# Side-chain changes in a minibinder against a Streptomyces fumarylacetoacetate hydrolase family protein

The target is a fumarylacetoacetate hydrolase family protein from Streptomyces.

Target sequence: GPDTVIGPADDIAYDPGLSAKWDYEAEIALVIGRDARSIPEERALEHVFGYLVANDVSQRDLQRAHGGQWLKGKSIDATMPLGPWLTTADEINDPLGLRVQCEVNGVLLQNASSAQMAFSFAQIIAELSRGMTLRAGDVVLTGTPSGIGNAREPQIFLSDGDVVVTRVSGLGELRNKVASTRLT

Starting binder sequence: GKVRLALKNPDKVPERIAIMEEAVALFKKKFGEDLKITITPEAVESDEPFEYMGDLIKIVIDVWNRYEAAQ

All structures and effects described here come from computational prediction, and none has been measured.

## 1. Ile61Phe

Ile61Phe, in the binder's second helix, is predicted to be very harmful relative to the starting design, which serves as the reference until bettered. Ile61 rests against target Gly33 and Phe49, whereas the variant has no reliable docking arrangement. An aromatic ring may be too bulky for this spot.

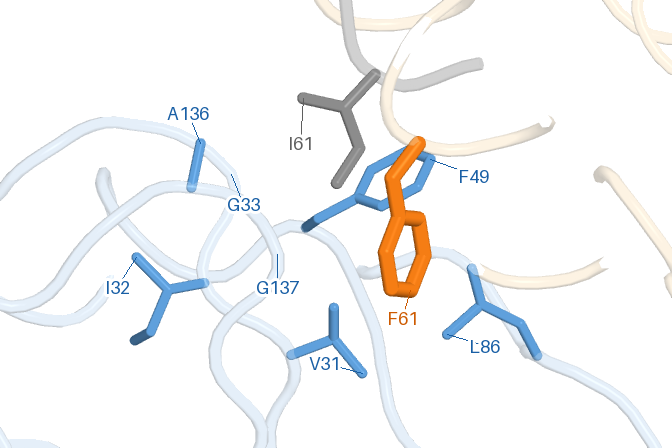
Ile61Phe near target Gly33 and Phe49, with the old side chain gray, the new one orange and target residues blue. Each close-up shows one of several predicted models, with close polar atoms joined by dashes; the discussion ignores those that don't recur across predictions.

## 2. Leu5Ile and Lys12Arg

With Leu5Ile in the first strand and Lys12Arg in the first helix, the binder is less likely to bind, by the model. Leu5 lies against target Leu86, but isoleucine only grazes it and Trp85. Arginine loses Lys12's marginal contact with target Asp90. Despite some new packing elsewhere, binder Lys8 loses its hydrogen bond to target Gly170. Neither change can be singled out.

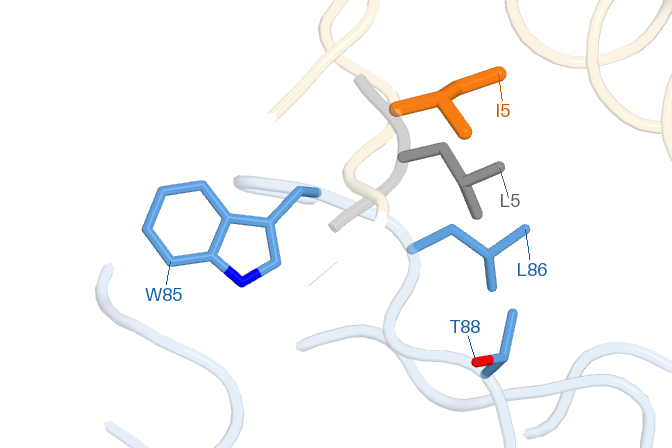
Leu5Ile beside target Trp85, Leu86 and Thr88.

## 3. Arg16Tyr and Ile57Val

Arg16Tyr and Ile57Val, in the first and second helices, are together predicted to be harmful. Arg16 forms salt bridges with target Asp90 and Glu91, while neutral tyrosine offers only a hydrogen bond to Asp90. Valine also gives up Ile57's light contact with target Val31 and Leu86.

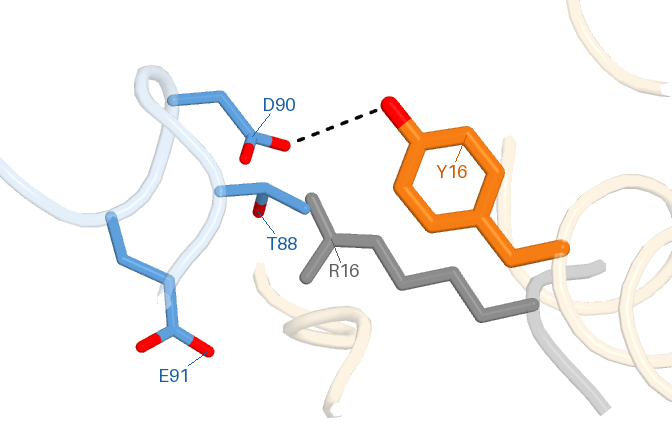
Arg16Tyr with target Thr88, Asp90 and Glu91.

## 4. Lys8Asn and Asn65Leu

The model finds binding much less likely with the loop change Lys8Asn and the second-helix change Asn65Leu. In the reference, Lys8 lies along target Glu91 and hydrogen-bonds to the backbone of target Gly170, while Asn65 bonds to that of target Gly33. The variant cannot be placed with confidence, perhaps because asparagine lacks lysine's reach and leucine's side chain cannot form hydrogen bonds.

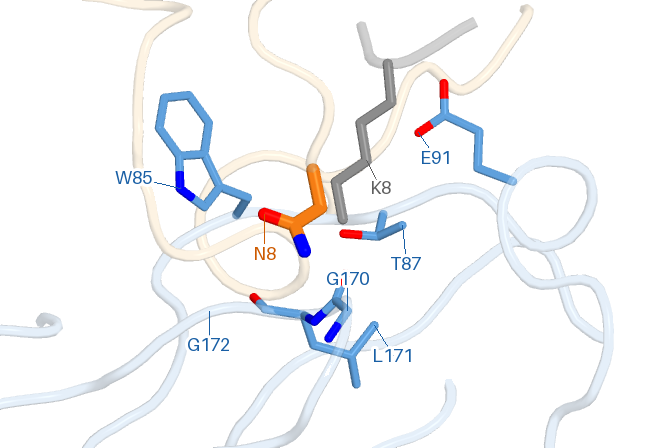
Lys8Asn, overlaid on the earlier pose, near target Thr87, Glu91 and Gly170.

## 5. Leu5Ser

Leu5Ser is predicted to be strongly harmful. A small polar group replaces the first-strand side chain that covers target Leu86, and no dependable pose remains. The loss of hydrophobic packing is a plausible cause.

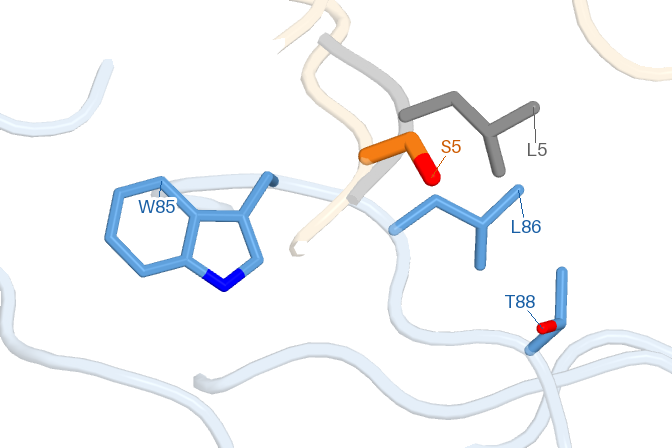
Leu5Ser near target Trp85, Leu86 and Thr88.

## 6. Ile61Asn

The Ile61Asn variant is far less likely to bind, by the model. Where isoleucine on the second helix meets target Gly33 and Phe49, a polar amide yields no credible complex. Since phenylalanine also fares badly, the site appears to need both nonpolar character and a suitable shape.

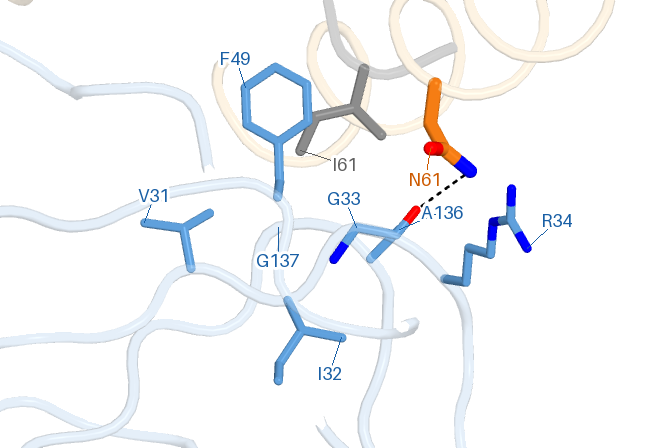
Ile61Asn among target Val31, Gly33, Phe49 and Ala136.

## 7. Leu5Ala

For Leu5Ala, the predicted harm is large. Leucine's contact with target Leu86 gives way to an uncertain placement of the whole binder. Alanine is nonpolar, so this strand position probably needs leucine's length too, and the isoleucine variant hints that branching may also matter.

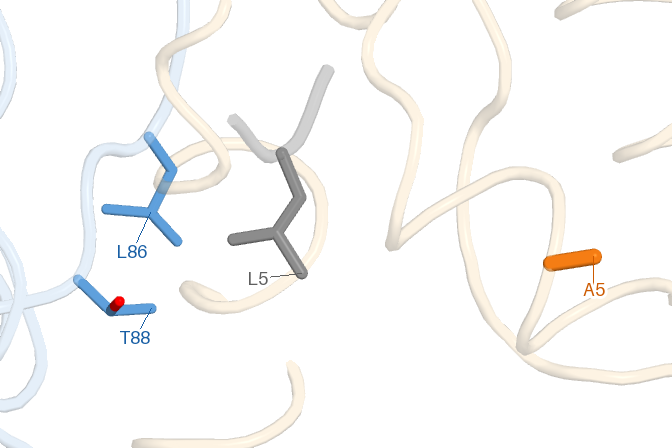
Leu5Ala, superimposed on the earlier pose, near target Leu86 and Thr88.

## 8. Phe50Met

Phe50Met, in a binder loop, is predicted to be very helpful, and the variant becomes the reference. Phe50 only brushes target Gly7, and methionine makes no persistent contact. Elsewhere, binder Arg4 gains a hydrogen bond to the backbone of target Pro84, Ala6 meets target Trp85, and Lys12 forms a salt bridge with target Asp90, although Arg16 loses its packing against target Glu91. The benefit seems indirect, with the flexible side chain perhaps letting the binder settle better.

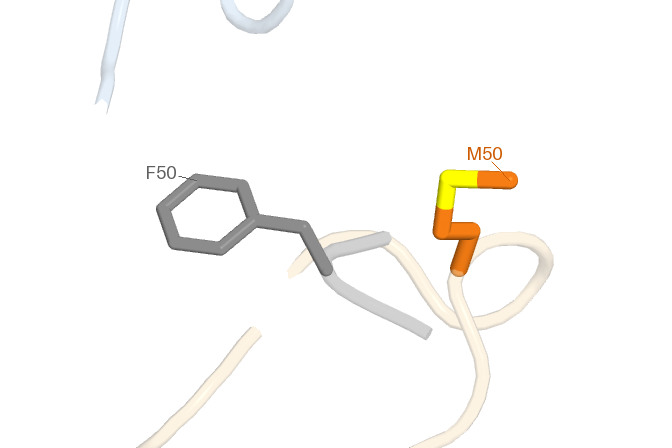
Phe50Met, with the old binder laid onto the new pose and no target residue near enough to draw.

## 9. Ile57Val

By the model, Ile57Val lowers the likelihood of binding. On the second helix, Ile57 grazes target Phe49 and Leu86, and valine makes firmer contact with Leu86. However, binder Arg4 loses its bond to target Pro84, and Met53 loses contact with target Pro2. These distant losses may outweigh the local gain.

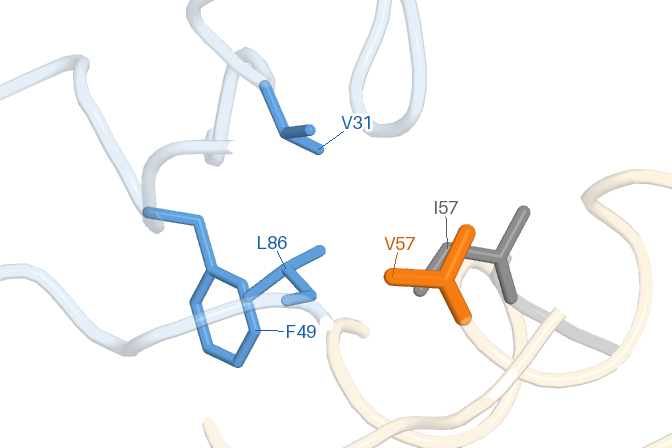
Ile57Val near target Val31, Phe49 and Leu86.

## 10. Arg4Gln and Ala6Asp

Two first-strand changes, Arg4Gln and Ala6Asp, are jointly predicted to be very harmful. Both original residues form backbone hydrogen bonds with target Leu86, as in a β-sheet, and touch target Trp85. Arg4 also reaches target Pro8 and Pro84, and Ala6 meets target Thr87. The variant has no convincing pose, which could reflect glutamine's shorter reach, aspartate's charge in a snug site, or both.

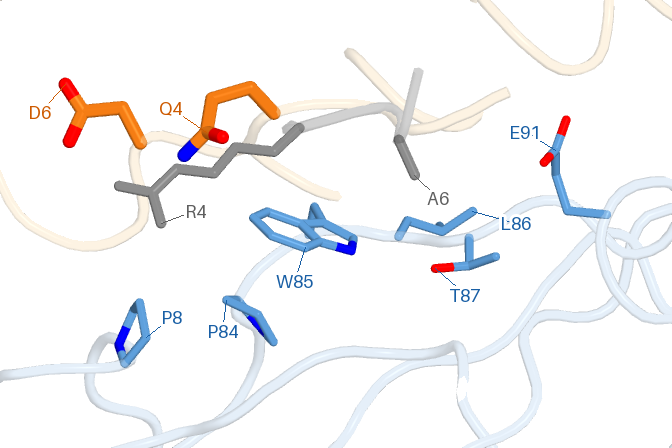
Arg4Gln and Ala6Asp along target Pro8, Pro84, Trp85, Leu86 and Thr87.

## 11. Arg16Tyr and Ile39Val

Combining Arg16Tyr with the second-strand change Ile39Val makes binding less likely, by the model. Tyrosine hydrogen-bonds to target Thr88, Asp90 and Glu91, the same partners as Arg16, but cannot preserve the salt bridges to the two acids. Binder position 39 has no lasting target contact in either form.

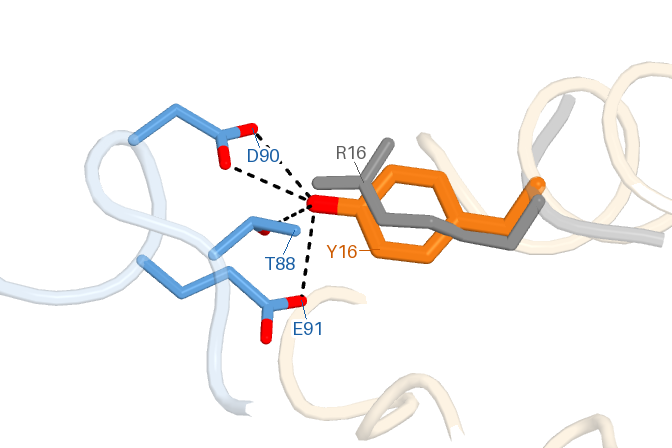
Arg16Tyr facing target Thr88, Asp90 and Glu91.

## 12. Lys8Leu and Glu42Asp

The loop changes Lys8Leu and Glu42Asp are predicted to do considerable harm. Lys8 contacts target Thr87, Glu91 and Gly170, whereas leucine merely skims Asp90 and Glu91. Glu42 lies against target Trp85, but the shorter aspartate only grazes Glu91. The binder shifts, breaking the bonds from its Arg4 to target Pro84 and its Ala6 to target Leu86. These loops may help hold the strand in place.

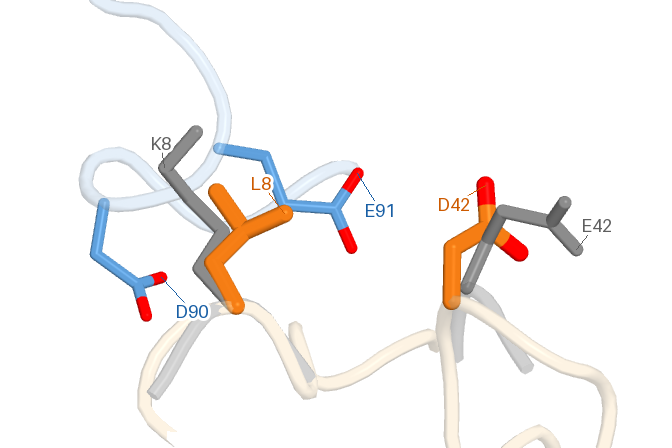
Lys8Leu and Glu42Asp near target Asp90 and Glu91, with the old binder laid onto the new pose.

## 13. Glu15Arg and Ile39Val

Glu15Arg in the first helix and Ile39Val in the second strand are predicted to be helpful, and both are carried into the new reference. Neither position touches the target consistently, before or after, so contacts do not explain the gain. Added positive charge might suit the acidic target patch, but neither change is tested alone.

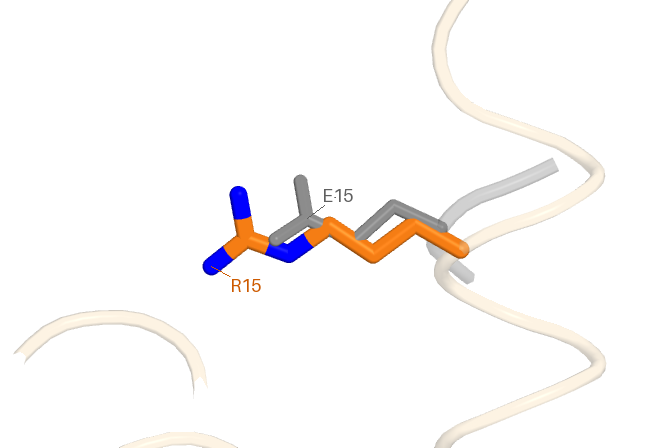
Glu15Arg, with no target residue close enough to show.

## 14. Ala6Gln

With Ala6Gln, the model considers binding much less likely. Glutamine still touches target Trp85 but loses alanine's contact with Thr87 and its backbone pairing with Leu86. Although binder Leu5 gains contact with target Leu86, Arg4 loses its hold on target Pro8, Pro84 and Trp85. The larger side chain probably pries the first strand away.

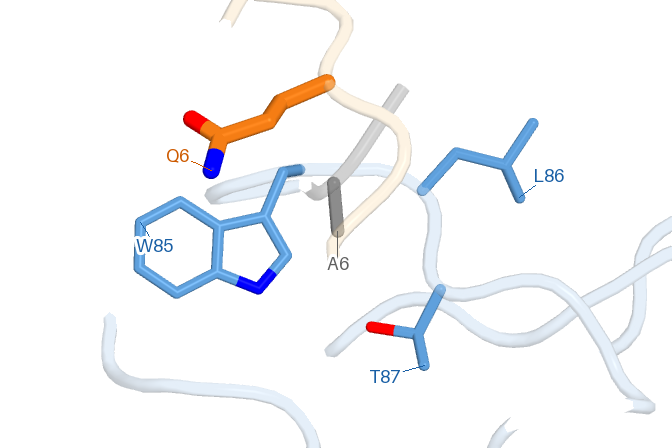
Ala6Gln against target Trp85, Leu86 and Thr87.

## 15. Arg4Tyr and Arg16Val

Arg4Tyr together with Arg16Val is predicted to be highly harmful. In the first strand, Tyr4 keeps the backbone pairing with target Leu86 but loses arginine's contacts with Pro8, Pro84 and Trp85. In the first helix, Val16 no longer engages target Thr88, Asp90 or Glu91. A new salt bridge from binder Lys12 to target Glu91 apparently cannot compensate.

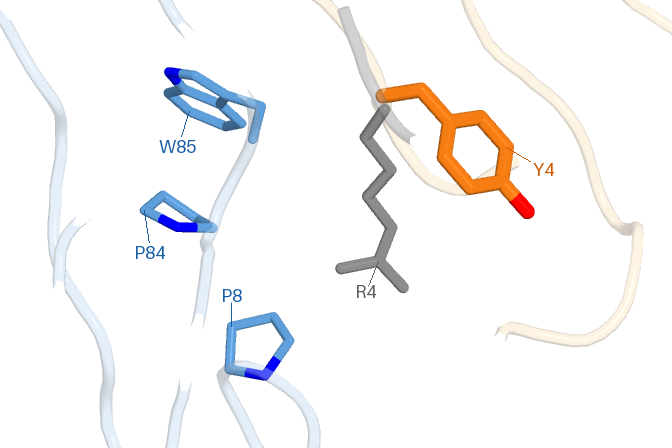
Arg4Tyr beside target Pro8, Pro84 and Trp85.

## 16. Lys12Asn

The Lys12Asn variant is less likely to bind, by the model. Lys12 extends from the first helix to form a salt bridge with target Asp90, while the shorter, neutral asparagine makes no stable contact. Reach and charge probably both matter.

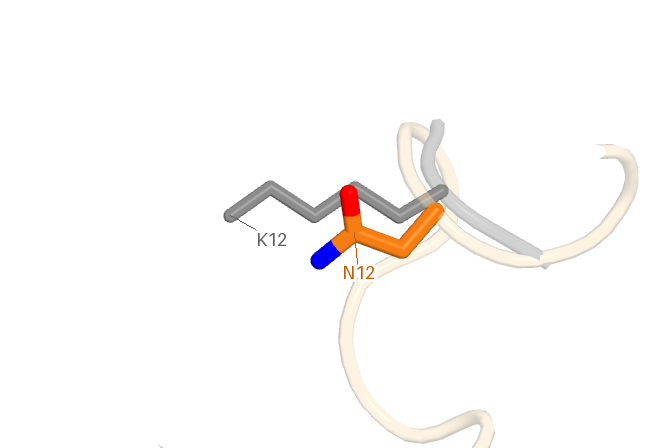
Lys12Asn, with the old binder overlaid on the new pose and no target residue within drawing range.

## 17. Arg16Tyr

On its own, Arg16Tyr is predicted to be very harmful. Tyrosine hydrogen-bonds to target Thr88, Asp90 and Glu91 and even lies against Glu91, yet arginine's salt bridges are gone. Every variant that neutralizes this first-helix position falls behind its reference, suggesting that hydrogen bonds cannot substitute for positive charge.

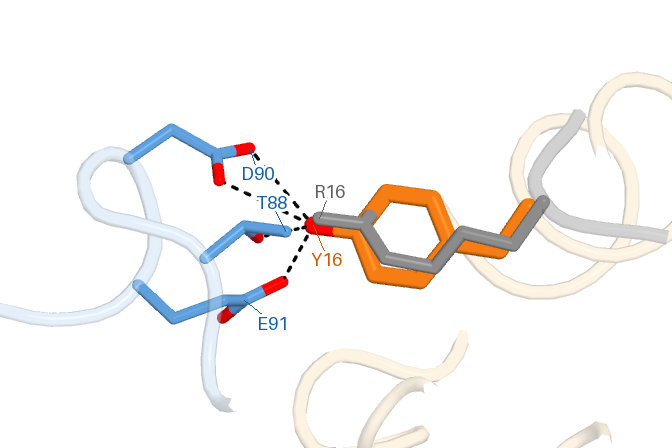
Arg16Tyr next to target Thr88, Asp90 and Glu91.

## 18. Ala6Val and Val60Tyr

Ala6Val in the first strand and Val60Tyr in the second helix leave the binder far less likely to bind, by the model. Tyr60 presses against target Phe49, which Val60 only brushes, and Val6 retains Trp85 while losing Thr87. The binder moves and gains contacts with target Ile6, Gly7 and Gly137, but its positions 4 and 6 both lose their backbone pairing with target Leu86. Added bulk at either changed site could be responsible.

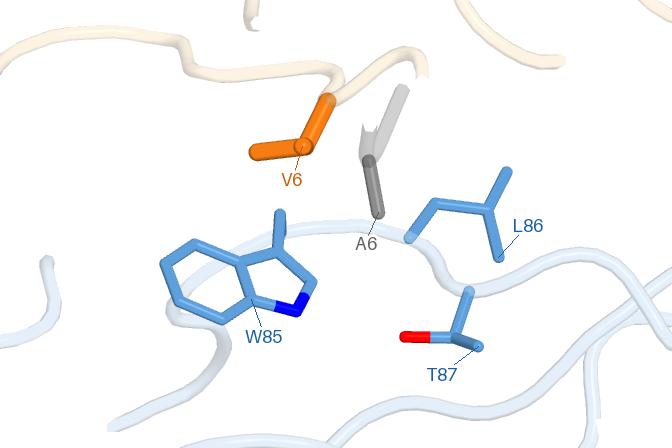
Ala6Val near target Trp85, Leu86 and Thr87.

## What the predictions favor

The best design, variant 13, carries Phe50Met, Glu15Arg and Ile39Val. It has a confidently modelled interface and is predicted to be much more likely to bind than the starting design, although none of these three positions steadily touches the target.

Final binder sequence: GKVRLALKNPDKVPRRIAIMEEAVALFKKKFGEDLKITVTPEAVESDEPMEYMGDLIKIVIDVWNRYEAAQ

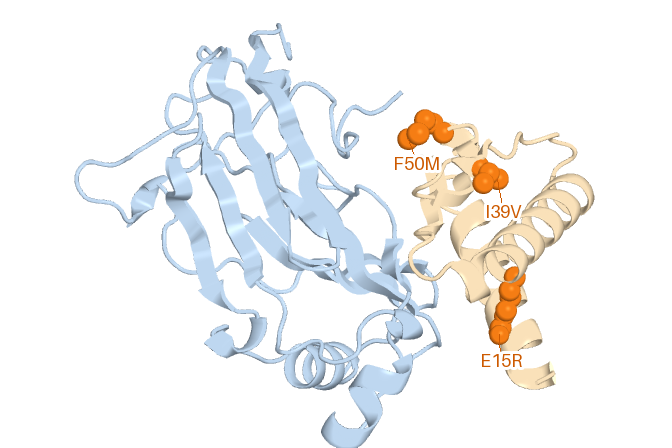
The final complex, with the target pale blue, the binder pale orange and side chains that differ from the start as orange spheres.

The predictions favor a binder strand paired with target Leu86. Binder position 4 suits arginine, which reaches target Pro8, Pro84 and Trp85; position 5 suits leucine, which meets target Phe49 in the final design; and position 6 suits a small alanine against target Trp85 and Thr87. Binder Glu42 and Ala43 also cover Trp85.

Around target Asp90 and Glu91, the model prefers long, positive side chains: binder Arg16 and Lys12 for salt bridges, and Lys8, which also bonds to target Gly170. Near target Gly33 and Phe49, it favors the compact, nonpolar Ile61, accompanied on the same helix by Trp64 against Phe49 and Asn65 bonded to the Gly33 backbone.

The predictions argue against enlarging binder position 6, shrinking positions 5 or 57, placing an aromatic ring or polar amide at 61, and removing the positive charges. New contacts appear to be a poor trade when they disturb the strand pairing.